# Designing a minibinder against regulatory protein AsnC

Target, regulatory protein AsnC: MDDLDVRLIDLFSTEPRIGVLEASRRLGVARGTVQARLDKLVERGVVTGWGPHLSPAALGYPVTAFLTLEIRQDAGTRPEDARAGGASGHDVVGEHLARIPEVLEAHTITGAGDLFARVVAGSNADLQRVIDRVLAHPAITRSSTVIALATQVGYRALPLVRAAAT

Starting minibinder: HSPRYSITIRVRLGPDGVSARIDHERSVSHRSDEEAFARALDAVQDYHAAIRSGDPEARERAADVLRALARRVRESGSDISIEVIED

Here is the predicted structure of the unmutated complex.
């Protein structure tokens, strides 16, 4: 990723409604070059989307919590788990979590614990409902939850663009 | 078929901070005390806010809520337990 790619990503990140024509003027390159670079960034998977950034808190979900989930060792080998389409217990539970809008991300993790999830809720009372939905899958045996008291750094990827530039 | 869980909220109160961990474990019988759960987490957040604002009276009020909730759920035999450790 070269200096033009970095400048292009910065420009479209800060002015997401800028058109290709105005971007080409700002960057000092041909319009065709801008479009080709954007297309290549998408094709390479560097740019994953063009949608607006959203605030869970402004959408009515100000509570953030982090869950560690424990899964039965035989979760992926039971007939009902196999019919859910998962190859492993982690995949079966992952599909369950993906259906819950309040689960913003989930990961299979190393060490103790089997899955880690970031969840949001409308209140601490609502958090209990969200946890109950998460834990509804029979393969989940225990969970441990911590709540975020303050967000020190929100999710972001833009600083990586400058670090990746040579 | 609603899932059944026992819930333990472990709270650590300190002069410079607060931590809480909520553990759910499968249980054969229970009904969650939604009021105690929500009030405990509200009090943890209030404790944190009181530290941030330098308000020791608000901090002590939040600690009192947690102590009272822990005592109430223990005495009632609830499927939720609240453990408060103070530094």
């Amino acid at each position: 990723m070269d200096d033009l790619d970095v400048r292009l990503i910065d420009l479209f990140s800060t002015e997401p409604r800028i058109g290709v024509l105005e971007a080409s003027r700002r960057l000092g390159v041909a319009r065709g070059t801008v479009q080709a670079r954007l297309d290549k960034l998408v094709e390479r998977g560097v740019v994953t989307g063009w949608g607006p950034h959203l605030s869970p808190a402004a959408l009515g979900y100000p509570v953030t919590a982090f869950l560690t989930l424990e899964i039965r060792q035989d979760a992926g080998t039971r007939p009902e788990d196999a019919r859910a389409g998962g190859a492993s217990g982690h995949d079966v539970v992952g599909e369950h979590l993906a259906r819950i809008p309040e689960v913003l991300e989930a990961h299979t993790i190393t060490g103790a614990g089997d899955l880690f999830a970031r969840v949001v809720a409308g209140s601490n009372a609502d958090l209990q409902r969200v946890i109950d939905r998460v834990l509804a899958h029979p393969a989940i045996t225990r969970s441990s939850t911590v709540i975020a008291l303050a967000t020190q750094v929100g999710y972001r990827a833009l600083p990586l663009v400058r670090a990746a530039a040579t | 078929h609603s899932p059944r869980y026992s819930i333990t909220i472990r709270v650590r109160l300190g002069p410079d901070g607060v931590s809480a961990r909520i553990d759910h474990e499968r249980s054969v019988s229970h009904r969650s005390d939604e009021e105690a759960f929500a009030r405990a987490l509200d009090a943890v957040q209030d404790y944190h806010a009181a530290i941030r604002s330098g308000d020791p009276e608000a901090r002590e009020r939040a600690a009192d809520v947690l102590r009272a909730l822990a005592r109430r759920v223990r005495e009632s035999g609830s499927d939720i337990s609240i453990e408060v450790i103070e530094d």

All structures here were predicted and all changes in binding were judged by a computational model, with nothing measured.

## The binder's first helix and second strand

The first mutant combined D42L and Q45K in the binder's first helix, and the modelled interaction got weaker. D42 and Q45 had both hydrogen-bonded to target N124, and Q45 had also rested against target I147. The mutant could not be placed reliably, so its contacts were unknown. Leucine's side chain cannot hydrogen-bond and lysine's can only donate, so the pair may have suited the asparagine less well.

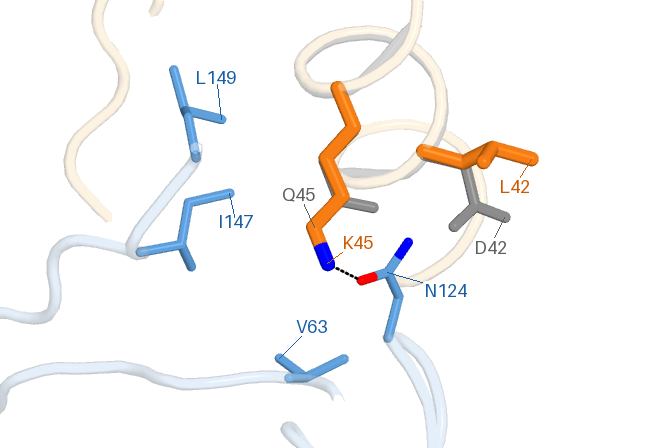
Q45K and D42L near target V63, N124, I147 and L149, with old side chains in gray, new ones in orange and target residues in blue. Dashes in these pictures mark polar contacts in a single prediction; a bond that most other predictions lack is treated as absent in the text.

I22A and R26V, in the binder's second strand, were disfavored by the calculation. I22 had paired backbone to backbone with target T145 and packed against it, while R26 had hydrogen-bonded to the backbone of target I140 and touched target T141. No dependable arrangement emerged for the mutant, but both shorter side chains would plausibly cover less of the target.

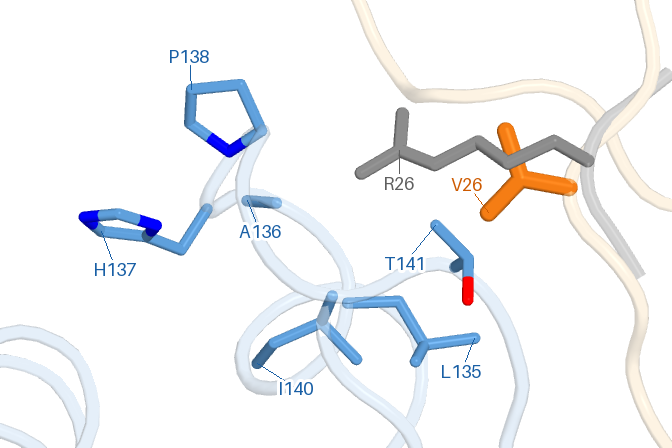
R26V beside target L135, A136, H137, P138, I140 and T141.

With H24R and E25D in the same strand, the design was less likely to bind, by the model. H24 had paired with the backbone of target S143 and lain against target I131 and L135, and E25 had formed a salt bridge with target R142. The new geometry was uncertain, though a charged arginine might sit poorly on those hydrophobic residues.

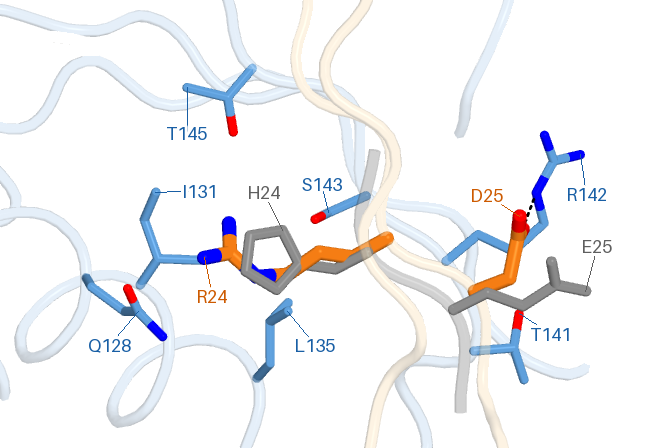
H24R and E25D with target residues including I131, L135, R142 and S143.

P3V, in the binder's opening loop, and L41Q, in its first helix, gave a design expected to be a much weaker binder. P3 had touched target A136, and L41 had packed against target N124 and I147. The prediction left the new contacts unresolved. A polar amide beside the target's isoleucine could have been costly, as could losing proline's rigidity.

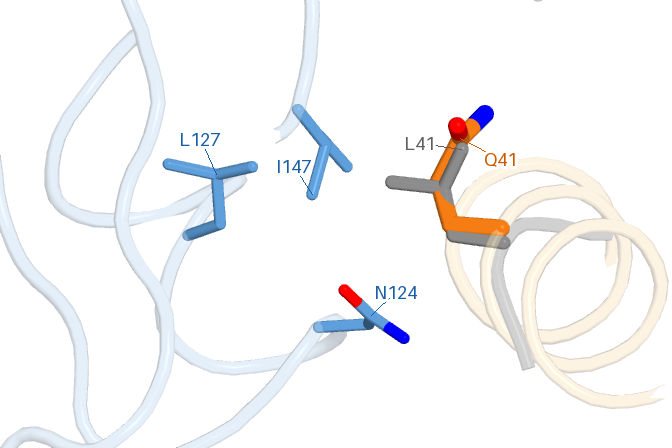
L41Q near target N124, L127 and I147.

The strand change I22L and the helix change H48S together left the modelled interaction about the same. L22 kept both the backbone bond and the packing with target T145, and S48 touched target L149 as histidine had. These preserved contacts probably explained the tolerance. Neither change was carried forward.

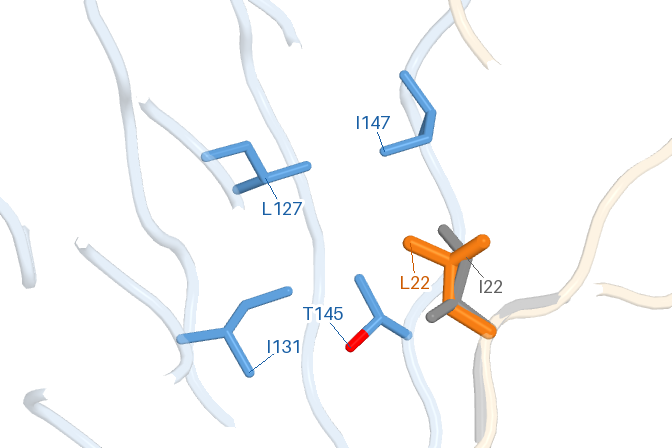
I22L among target L127, I131, T145 and I147.

Pairing D23N in the strand with L41R in the helix proved far inferior by the score. D23 had hydrogen-bonded to target S144, which asparagine could in principle also do, but the mutant had no trustworthy placement. Both polar replacements for L41 had now accompanied large setbacks, suggesting a need for a hydrophobic residue there, although neither was tested alone. The starting design remained the best design so far.

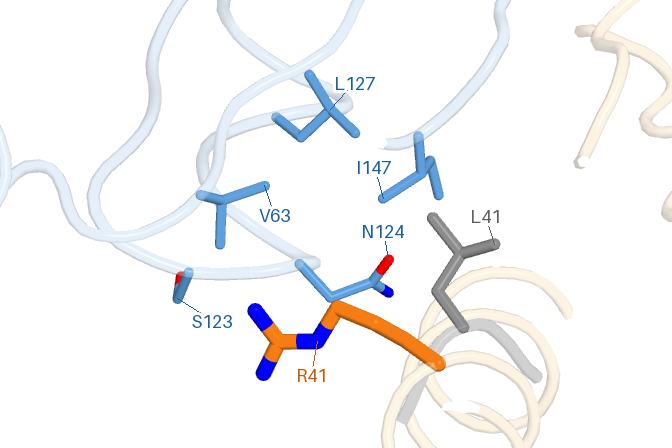
L41R near target V63, S123, N124, L127 and I147.

## Around the target's Q128 and L149

S32R, in the loop before the binder's first helix, and H48Y, within that helix, made the modelled interaction much stronger. S32 had hydrogen-bonded to target Q128, whereas the longer, positive R32 formed a salt bridge with target D132. Y48 kept histidine's contact with target L149 and extended it to target A150. Charge pairing and a broader aromatic surface could each have contributed. This mutant became the best design so far.

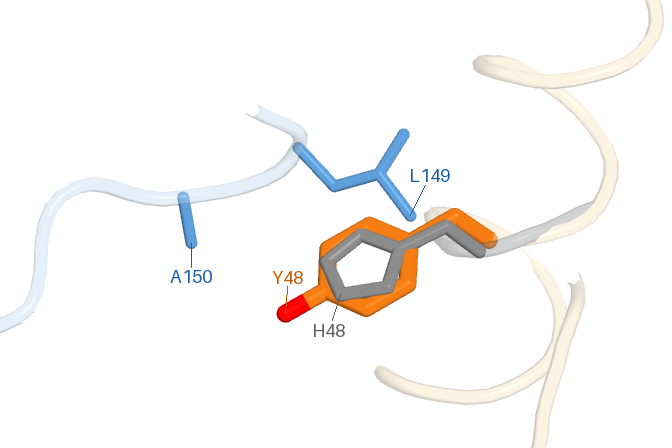
H48Y beside target L149 and A150.

On that background, A20I in the second strand and Y48I in the helix were disfavored by the calculation. A20 had only grazed target T145 and V146, and I20 did little more, also brushing target I147. I48 lost tyrosine's hold on target L149 and A150, perhaps for lack of reach. Packing also disappeared between binder I22 and target T145, and between binder E34 and target Q128.

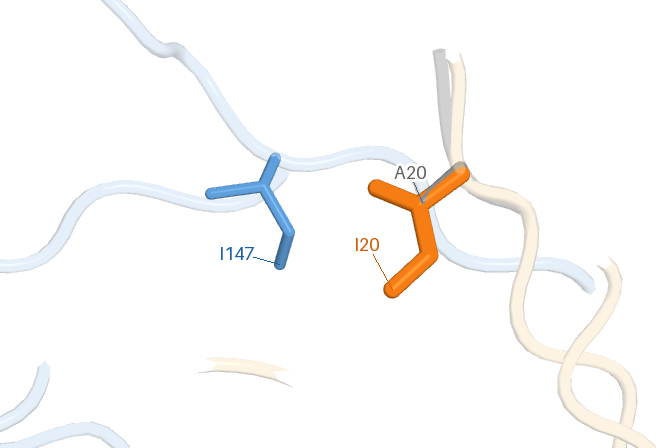
A20I near target I147.

The mutant carrying E25D in the strand and F37M in the helix was far less likely to bind, by the model. In the best design so far, E25 only packed against target R142, and D25 added a salt bridge. M37 touched target Q128 as phenylalanine had, and other contacts appeared elsewhere. The contacts therefore did not explain the result, though flexible methionine may have been a poor substitute for a flat ring.

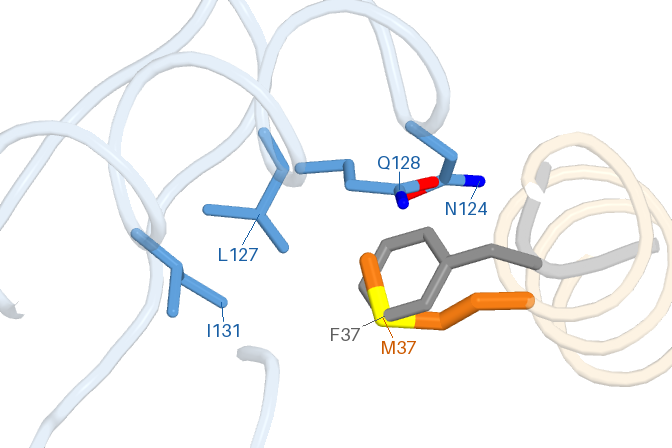
F37M among target N124, L127, Q128 and I131.

## The target's strand and neighboring helix

I22V and R26F, both in the binder's second strand, weakened the modelled interaction. V22 retained the backbone bond to target T145 but stopped packing against it. R26 had hydrogen-bonded to the backbones of target P138, I140 and T141, while F26 merely skimmed T141. Losing these contacts apparently outweighed any relief from removing a positive charge near target R72.

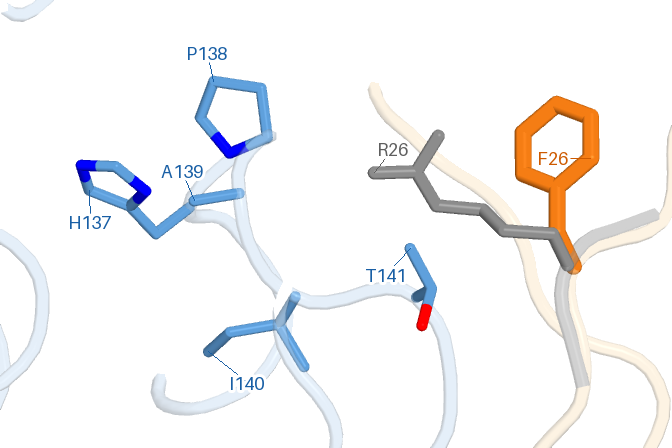
R26F alongside target H137, P138, A139, I140 and T141.

The calculation strongly disfavored the next pair, I22M in the strand and A38L in the helix. M22 kept its contacts with target T145 and reached target I147, and L38 added target N124 to alanine's contact with target A125. Elsewhere, binder R26 shifted its hydrogen bonds, binder Y5 lost one to target I140, and binder E34 stopped packing on target Q128. The new side chains may have nudged the binder out of its earlier fit.

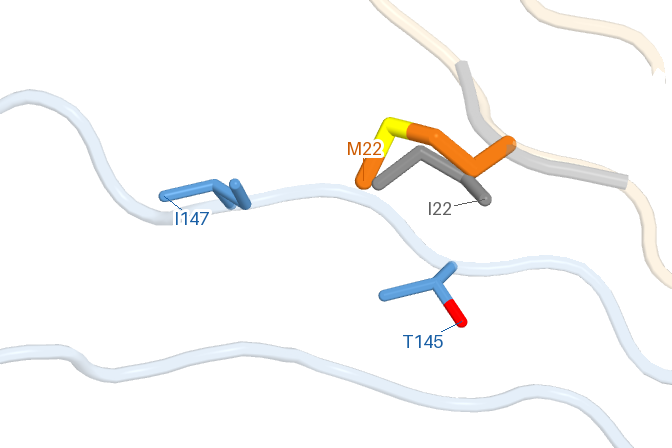
I22M beside target T145 and I147.

P3V in the opening loop, this time with F37Y in the helix, was far inferior by the score. V3 lost proline's contact with target A136, while Y37 still lay against target Q128. Tyrosine's hydroxyl may have been hard to accommodate, but P3V had appeared in an earlier large setback, so either change could have been responsible.

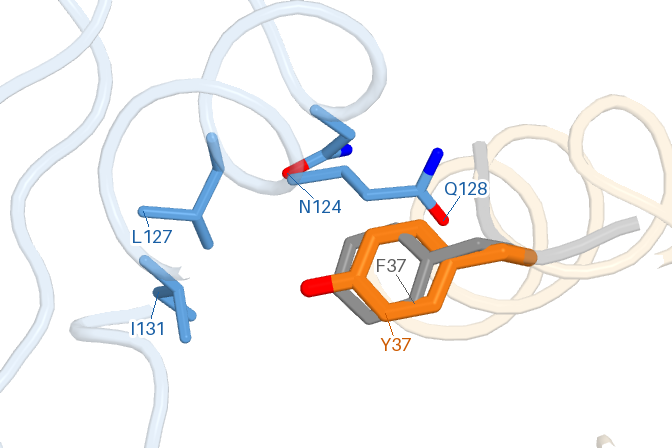
F37Y among target N124, L127, Q128 and I131.

D23L in the strand and E34P early in the first helix yielded a design expected to be a stronger binder. L23 packed against target S144 in place of aspartate's hydrogen bond, and binder R21 now bonded to that serine and touched target V146. P34 gave up packing on target Q128 but kept the backbone hydrogen bond to it, and binder R32 gained a bond to the same glutamine. Leucine may have been easier to bury than aspartate, and proline may have steadied the start of the helix. Both were kept in the new best design so far.

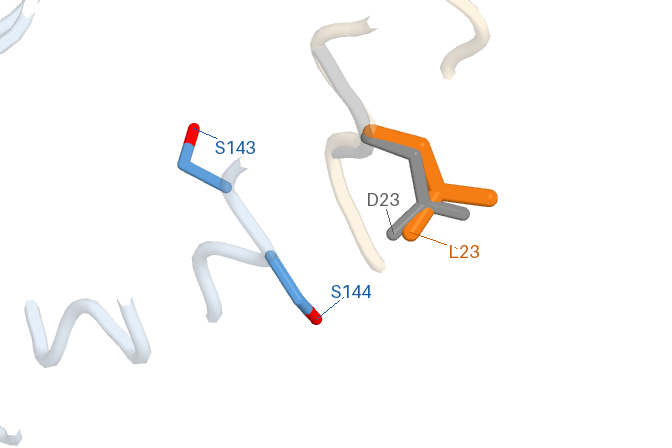
D23L next to target S143 and S144.

## The binder's loops and helices

H30K, in the loop after the second strand, and S76A, in the second helix, made binding less likely, by the model. Neither position touched the target consistently before or after, yet binder R32 and P34 both lost their hydrogen bonds to target Q128. The effect was presumably indirect, perhaps through the shape of the loop.

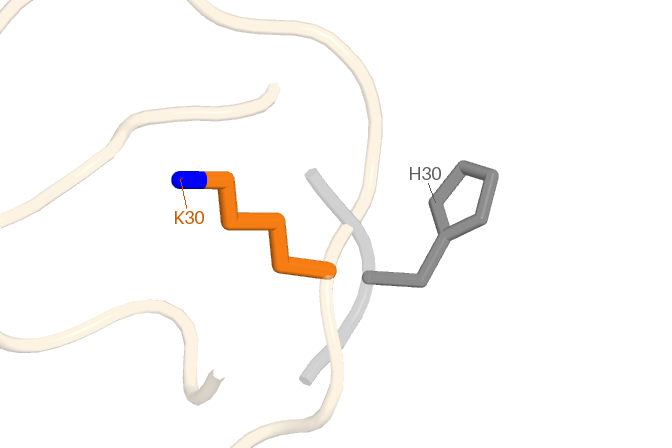
H30K, with no target residue close enough to be drawn.

With P3Q in the opening loop and D42L in the first helix, the modelled interaction got weaker. Q3 still touched target A136, but L42 made only glancing contact with target N124, where aspartate had hydrogen-bonded. Losing that bond would fit both mutants containing D42L, though neither isolated it.

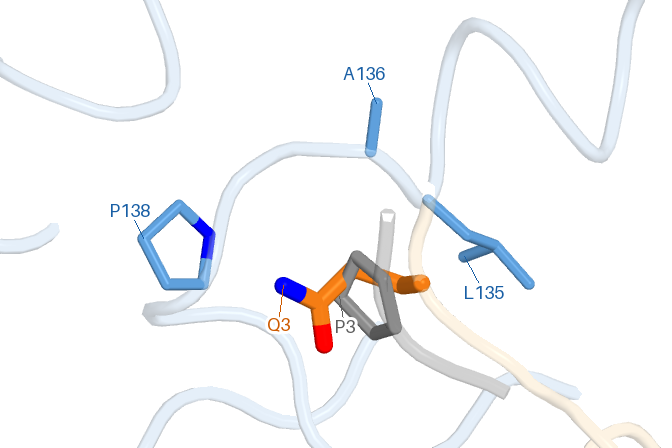
P3Q near target L135, A136 and P138.

## The whole interface

The best design overall carried D23L, S32R, E34P and H48Y. It had a confidently predicted interface and was expected to be a much stronger binder than the starting design.

Final sequence: HSPRYSITIRVRLGPDGVSARILHERSVSHRRDPEAFARALDAVQDYYAAIRSGDPEARERAADVLRALARRVRESGSDISIEVIED

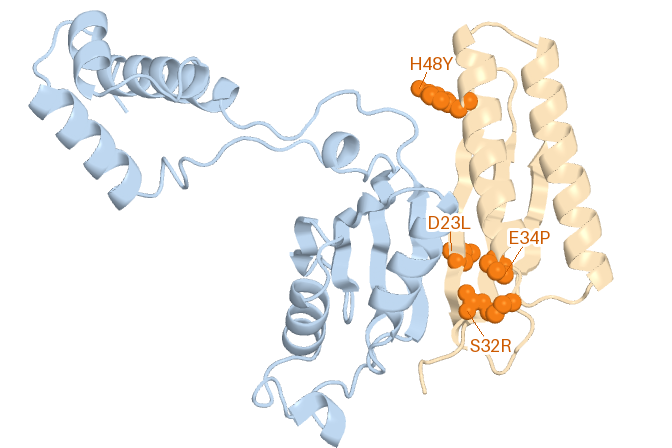
The final complex, with the target in pale blue, the binder in pale orange and side chains that differ from the start as orange spheres.

Because the changes came in pairs, preferences at single positions remained inferences. The predictions favored a binder strand paired with target S143 and T145, with isoleucine or leucine at 22, leucine at 23, histidine at 24 against target I131 and L135, and arginine at 26 bonding to the target's loop backbone.

Along the binder's first helix and the loop before it, they favored a positive residue at 32 facing target D132, proline at 34, phenylalanine at 37, a small residue at 38 and a hydrophobic one at 41. They also favored hydrogen-bonding partners for target N124 at 42 and 45, and tyrosine at 48 over target L149 and A150.

The predictions argued against polar or charged residues at binder position 41, extra bulk at 38, nonpolar replacements for R26 or D42, and replacing P3 or F37, even where a mutant gained contacts.